# Minibinder mutations against an HTH marR-type domain-containing protein

Target sequence: MSLSSLNTHLGYWLRYVSNHVSHAFAQKVEARGVTVAEWVVLRDLFDVEAIGPSRLSERLGLTRGAITKLADRLLVKGLIVRTANPDDARAHSLSLTEAGRALVPDLAADADANDAAFFGHLTADERAQIEGLLKGIVARRKLKAVPVD

Starting minibinder: GLTPGQQALWYQAGPDFFRFAMSLRARADAVEAADDDDEDDRLAEIDALFDRYLDAHESSKSTDEFRAWLQQQ

Predicted structure:
């Protein structure tokens, strides 16, 4: 008896494709001058006029310090501004600059194009079958969010 | 379950970033719960780790380079 070749496992191919999808997206985002972590902050800011760092920390699940570090990087890039709260000098809000607000739709289009680059050749039936099979595994095994340990 | 924002971190920023960020969140929560005299210093150490992570991630040419750096930490 010989051991199975690892590339006979569906998990092998799922990881192969997933890793390349993520890598390609990061490259597209970096080509526009931001990191994927910065993109997630920008994306979250797009739907609000302004938001406090503590509220953004709650929405993303990041520490307040992490929000500060990401905001500092985006501020240097001219993509966000901090506005002091006139009623509370220790409070401030974050909002997109004109440049930041213009960039978000471009990055969103990059995300869509990235998905299409890997899966856009699939027929409607193939896409529905793959999605159904994957979601079926999630439901059957009662998988929760990504394992974090 | 993940919040919509956490889903964006996990999916679009990636599972390595998400795992690291959530581990730091858990450590920061524990530091704040302890309410020790050195809380500010311990939170600053956590913030410095996050900053180093961001710098290392931006300087890496590939996911493999970044993962190798992460293993050294």
């Amino acid at each position: 008896m010989s051991l199975s070749s690892l590339n006979t496992h569906l998990g092998y191919w799922l990881r192969y494709v997933s890793n390349h999808v993520s890598h390609a997206f990061a490259q597209k985002v970096e080509a526009r001058g931001v990191t994927v972590a910065e993109w997630v902050v920008l994306r979250d800011l797009f739907d609000v006029e302004a938001i406090g760092p503590s509220r953004l920390s709650e929405r993303l699940g990041l520490t307040r310090g992490a929000i500060t570090k990401l905001a500092d990087r985006l501020l240097v890039k001219g993509l966000i501004v901090r506005t002091a709260n006139p009623d509370d000098a220790r409070a401030h809000s974050l909002s997109l600059t004109e440049a930041g607000r213009a960039l978000v739709p471009d990055l969103a289009a990059d995300a869509d194009a990235n998905d299409a680059a890997f899966f856009g050749h699939l027929t409607a039936d193939e896409r529905a079958q793959i999605e159904g099979l994957l979601k079926g595994i999630v439901a059957r095994r009662k998988l929760k969010a990504v394992p974090v340990d | 379950g993940l919040t919509p924002g956490q889903q964006a971190l996990w999916y679009q920023a990636g599972p390595d970033f998400f795992r690291f960020a959530m581990s730091l969140r858990a450590r920061a929560d524990a530091v704040e719960a302890a309410d020790d005299d050195d809380e500010d210093d311990r939170l600053a150490e956590i913030d410095a780790l996050f900053d180093r992570y961001l710098d290392a991630h931006e300087s890496s040419k590939s996911t493999d380079e970044f993962r190798a750096w992460l293993q050294q930490q």

All structures and binding effects here are computed, and none has been tested by experiment.

## 1. Q12F + D36G

This pair is predicted to boost binding greatly and becomes the working design. In the binder's first helix, Q12 rests against target F25 and W39 and hydrogen-bonds to W39. F12 gives up that bond but extends its packing to target V40, R43 and A111. A ring plausibly suits this largely hydrophobic patch better than an amide. Binder loop position 36 has no stable target contact either way, though its contribution cannot be separated.

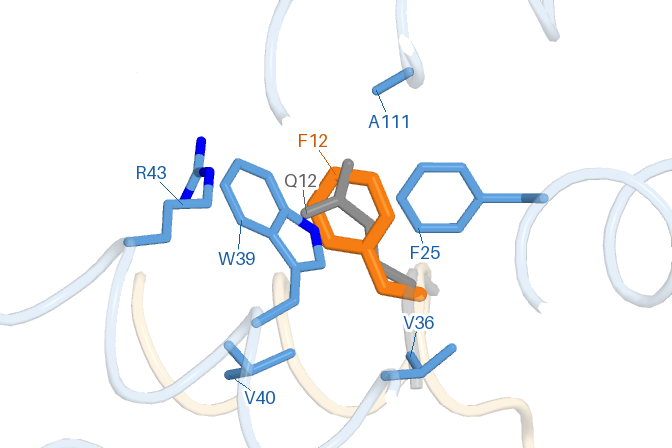
Q12F near target F25, W39, V40, R43 and A111, with the old side chain gray, the new one orange and target residues blue. Each close-up shows one of several predicted models, with close polar atoms joined by dashes; some don't hold up in repeat predictions, and the text doesn't count them.

## 2. A13S + F50R

Predicted affinity falls sharply. In the binder's third helix, F50 lies against target A66, K69 and L70, whereas R50 contacts only G65 and A66. Replacing a ring with a positive charge near target K69 may be costly. Binder position 13 grazes target V36 as either alanine or serine.

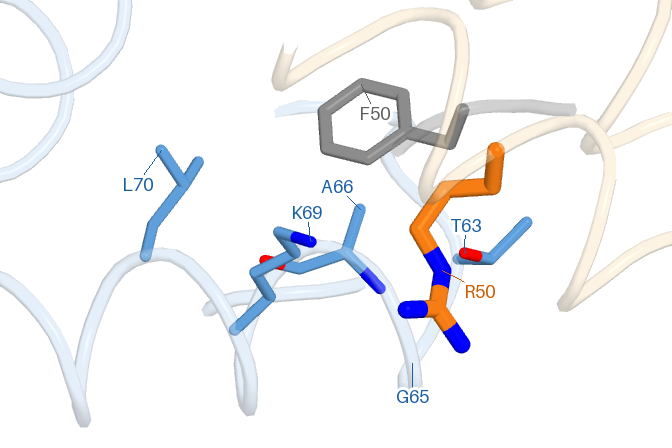
F50R beside target G65, A66, K69 and L70.

## 3. F12Y + F17M

The design scores below the working design. Binder Y12 keeps the neighbors of F12, and M17 in the second helix touches target A37 as F17 does. Binder R25 loses its packing against target G61. The added hydroxyl may suit the hydrophobic patch poorly, but the contacts offer no clear explanation.

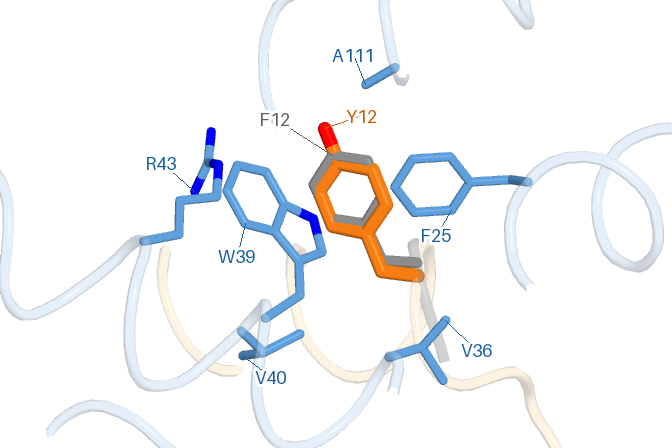
F12Y among target F25, W39, V40, R43 and A111.

## 4. E32Y + D55Y

Predicted affinity is about unchanged, so the working design stays. Binder Y32 lies against target R64 in place of E32's salt bridge, while Y55 loses D55's salt bridge to target R73 and finds no lasting partner. These charge pairs may be dispensable, or tyrosine packing on arginine may compensate.

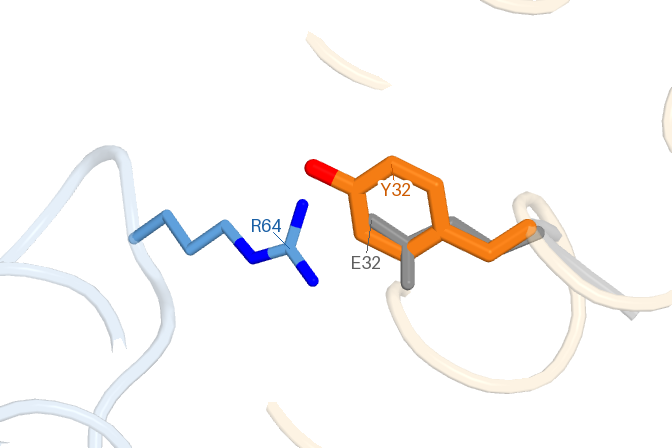
E32Y beside target R64.

## 5. L24T + D47N

These mutations are predicted to diminish binding substantially. Before and after, binder position 24 only brushes target T63, and position 47 skims T63, G65 and A66. Elsewhere, binder M22 leaves target G61 and F50 trades target L70 for L62. The mutated sites' contacts do not explain the drop, although threonine's low helix propensity could matter.

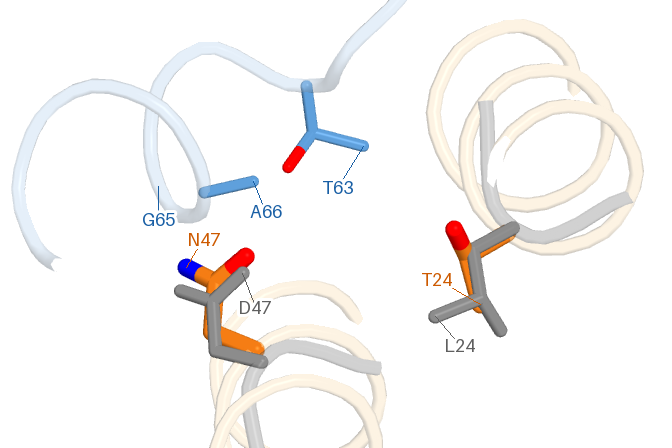
D47N and L24T near target T63, G65 and A66.

## 6. T63Q + A68E

Predicted affinity rises, and this becomes the working design. Both mutations lie in the binder's fourth helix. Q63 lightly touches target N19 and S22, where threonine has no steady contact, and position 68 remains without a partner. Binder D64 gains a hydrogen bond to target N19, and binder K61 a backbone hydrogen bond to target H23. Better seating of this helix may outweigh the packing lost at binder F12, F50 and L54.

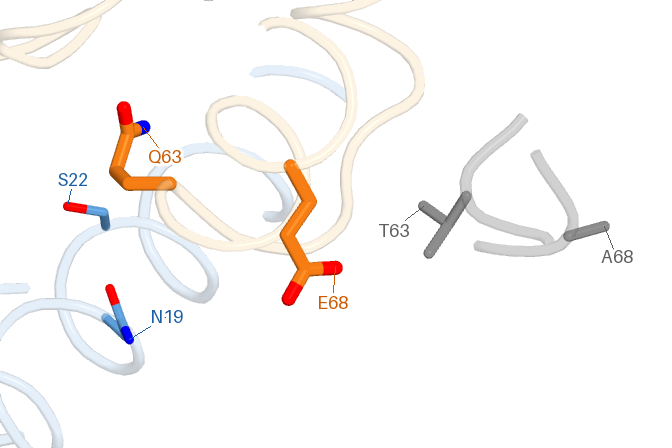
T63Q and A68E with target N19 and S22, the old binder overlaid on the new pose.

## 7. L9M + F50Y

This combination scores below the working design. Binder M9, in the first helix, retains leucine's contacts with target V40 and L62, and Y50 retains phenylalanine's with target A66. Binder A28 slips off target T63. The contacts leave the cause open, though methionine's flexibility or tyrosine's polarity could contribute.

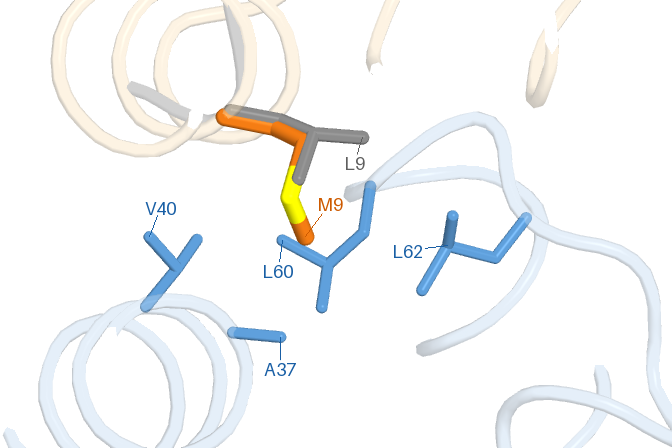
L9M near target A37, V40, L60 and L62.

## 8. F12V + Q63T

Predicted affinity drops steeply. Binder V12 still meets target F25, W39 and V40 but no longer reaches A111, suggesting that it underfills the patch. Binder T63 grazes target H23 instead of N19 and S22. Both new residues also branch close to the backbone, which helices tend to disfavor.

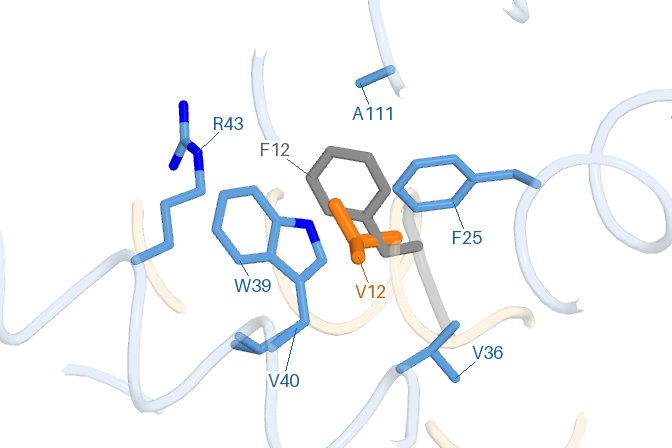
F12V among target F25, W39, V40 and A111.

## 9. R19Y + R25N

The pair is predicted to diminish binding greatly. From the binder's second helix, R25 hydrogen-bonds to target S57 and the backbones of S57 and L62, while lying along G61 and T63. The shorter N25 bonds to the backbones of target G61 and T63 instead, without that packing. Binder Y19 also loses R19's contact with target V146, so either mutation could be responsible.

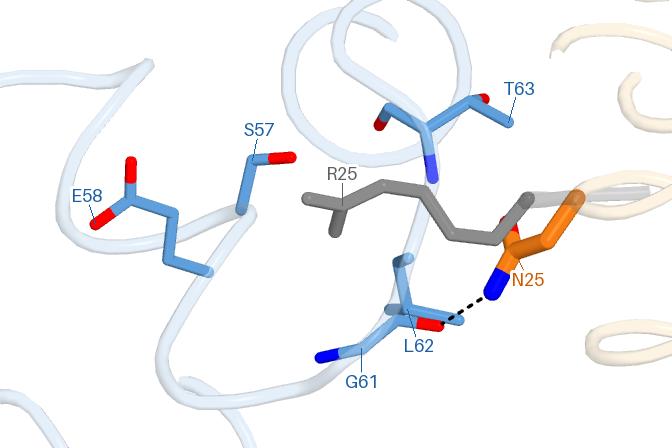
R25N beside target S57, G61, L62 and T63.

## 10. F12W + E58G

This design scores far below the working design. Binder W12 keeps target F25, W39 and V40 and swaps A111 for R43. In the binder's third helix, G58 loses glutamate's hydrogen bond to target T35 and salt bridge to R73, and may loosen the helix. The bonds from binder K61 and D64 also vanish, so tryptophan's own effect is unclear.

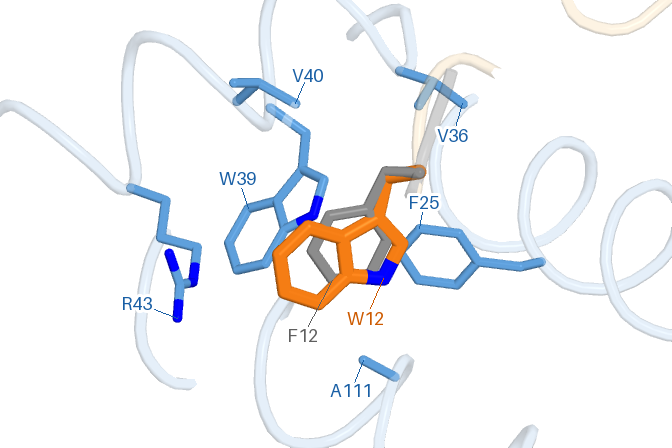
F12W among target F25, W39, V40, R43 and A111.

## 11. A8E + D51T

Predicted affinity falls. In the binder's first helix, E8 adds a salt bridge to alanine's contact with target R43, but brings its negative charge close to target D44. Binder T51 still touches target K69 without D51's salt bridge. Repulsion and the lost pairing may together outweigh the new attraction.

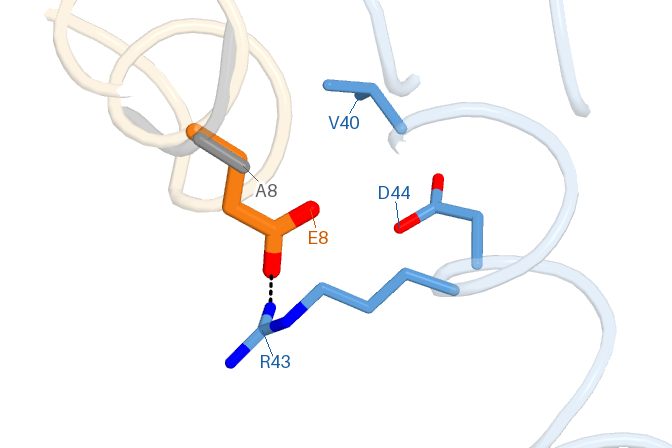
A8E near target V40, R43 and D44.

## 12. R25L + F50L

The design scores far below the working design, and its placement on the target is too uncertain to read contacts. Leucine at binder position 25 cannot form arginine's side-chain hydrogen bonds to target S57 and L62. At position 50, it offers less surface than the ring that sits on target A66.

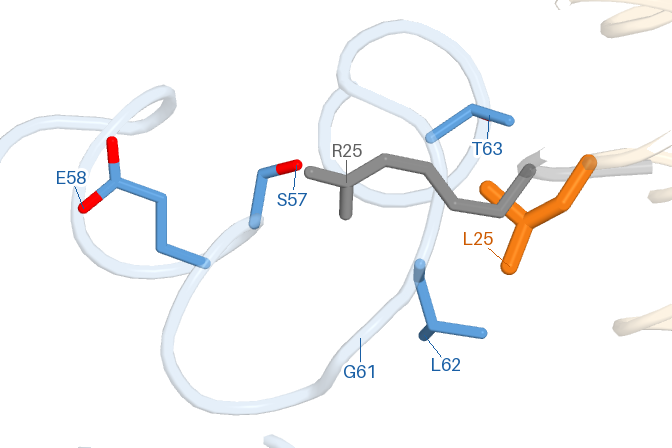
R25L with target S57, G61, L62 and T63.

## 13. G5E + A13R

Predicted affinity falls heavily, and no reliable binding arrangement emerges. In the working design, binder G5 skims target V40, D44, R59 and L60, and A13 just reaches target V36. Long, charged side chains might crowd this face of the first helix, with glutamate possibly repelled by target D44.

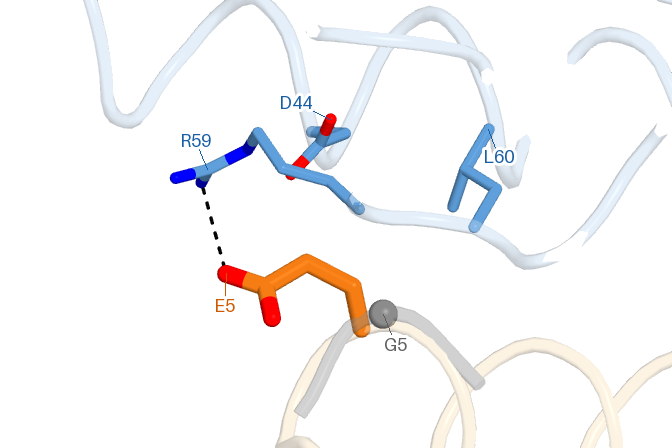
G5E with target D44, R59 and L60.

## 14. A13V + H57F

These mutations are predicted to boost binding and are carried into the working design. Binder V13 lightly touches target A37 as well as V36, consistent with a modest nonpolar side chain suiting this spot. Position 57, in the binder's third helix, has no stable target contact as histidine or phenylalanine, and F12 loses target A111. The contacts explain little of the gain, which could come from either mutation.

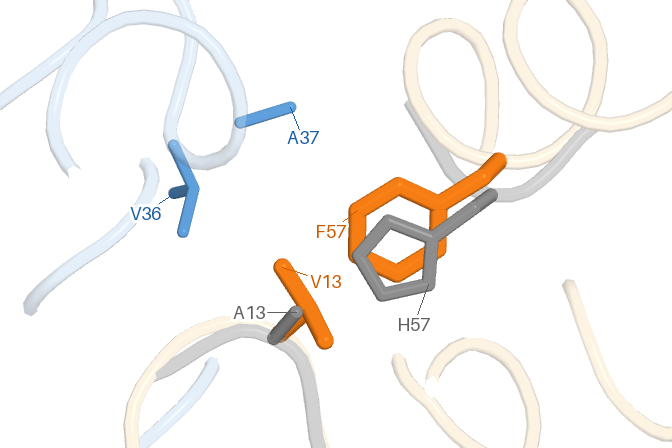
A13V and H57F with target V36 and A37.

## 15. F18W + F50M

Predicted affinity drops markedly. In the binder's second helix, W18 contacts target V146 just as F18 does. Binder M50 keeps target A66 but loses K69, perhaps because a flexible chain covers this surface less well than a ring. Tryptophan's extra bulk may contribute too.

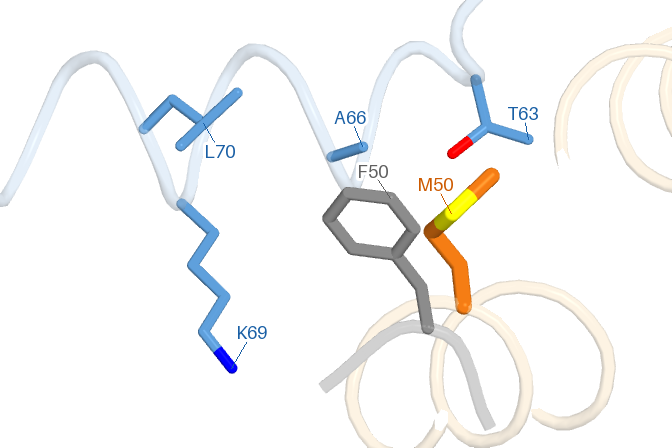
F50M near target A66, K69 and L70.

## 16. W10M + K61L

This pair is predicted to diminish binding. Binder M10 still rests on target A145 but loses tryptophan's hydrogen bond to that residue's backbone, a plausible cost. In the binder loop, L61 keeps the hydrogen bond to target H23, which uses the binder's backbone and so does not require lysine.

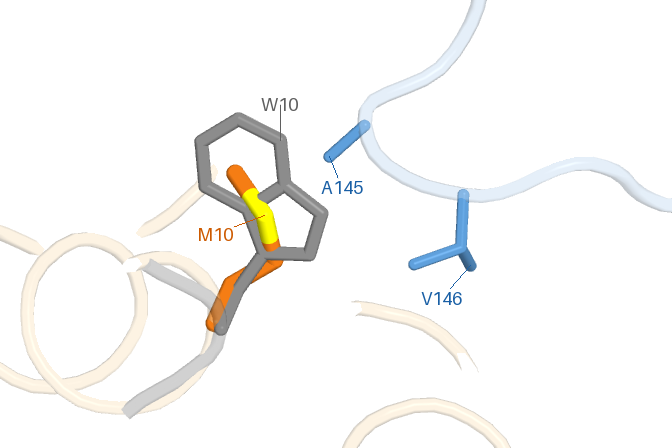
W10M beside target A145 and V146.

## 17. E32R + D64H

The result scores far below the working design. Binder R32 replaces a salt bridge to target R64 with a glancing contact between like charges. Binder H64 loses aspartate's hydrogen bond to target N19, and K61 loses its bond to target H23. Since a design with Y32 holds level, repulsion or release of the fourth helix seems likelier than the missing salt bridge alone.

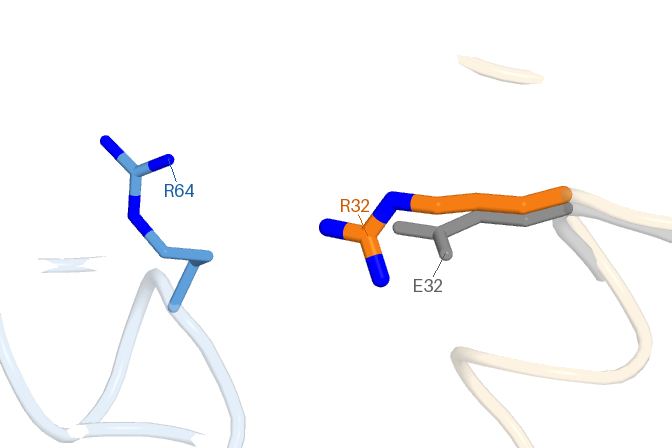
E32R beside target R64.

## 18. F12Q + Q63D

Predicted affinity falls sharply. Binder Q12 retains target V40 but loses F25 and W39, again suggesting that this patch favors a hydrophobic ring. Binder D63 brushes target N19 without reaching S22, and its charge next to binder D64 may add to the penalty.

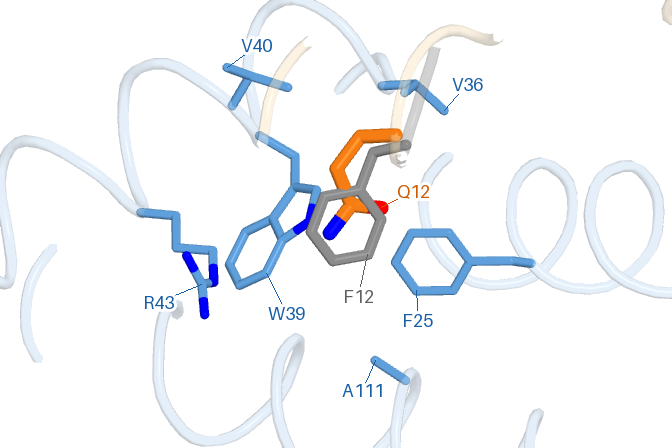
F12Q among target F25, W39 and V40.

## 19. F12Y + F18L

This design scores well below the working design, by a large margin. Binder Y12 adds contacts with target R43 and A111, and L18 keeps target V146. However, binder M22, K61 and D64 lose their contacts with target G61, H23 and N19, respectively. Broader packing at one site may not offset losses elsewhere, and neither mutation is isolated.

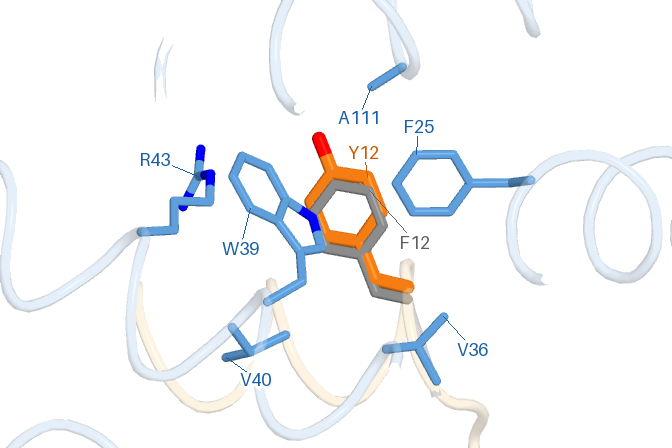
F12Y among target F25, W39, V40, R43 and A111.

## What the predictions favor

Design 14 is the best overall, carrying Q12F + A13V + D36G + H57F + T63Q + A68E. It scores far above the starting binder, with a confidently modeled interface.

Final sequence: GLTPGQQALWYFVGPDFFRFAMSLRARADAVEAADGDDEDDRLAEIDALFDRYLDAFESSKSQDEFREWLQQQ

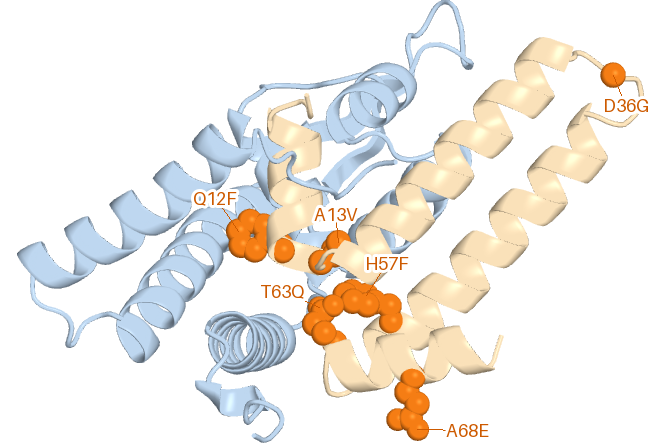
The final complex, with the target pale blue, the binder pale orange and side chains that differ from the start as orange spheres.

Because mutations come in pairs, preferences at single positions are inferences. The predictions favor phenylalanine at binder position 12, against target F25, W39 and V40, and at position 50, against target A66 and K69. Every design replacing either phenylalanine scores lower, even with another aromatic residue. Nonpolar support comes from binder L9 on target V40 and L62, F18 on target V146, and a compact residue such as V13 near target V36.

The favored polar contacts need suitable reach and hydrogen-bonding groups. Binder R25 bonds to target S57 and the L62 backbone, W10 to the target A145 backbone, and D64 to target N19, with a neutral Q63 alongside. Acidic binder residues suit the target's positive charges, with D51 at K69 and E58 at R73, where it also bonds to target T35. Opposite target R64, binder position 32 appears to accept glutamate or tyrosine.

The predictions argue against long, charged side chains at binder positions 5 and 13, acids near target D44, arginine facing target R64 or K69, and shortening binder R25 or E58.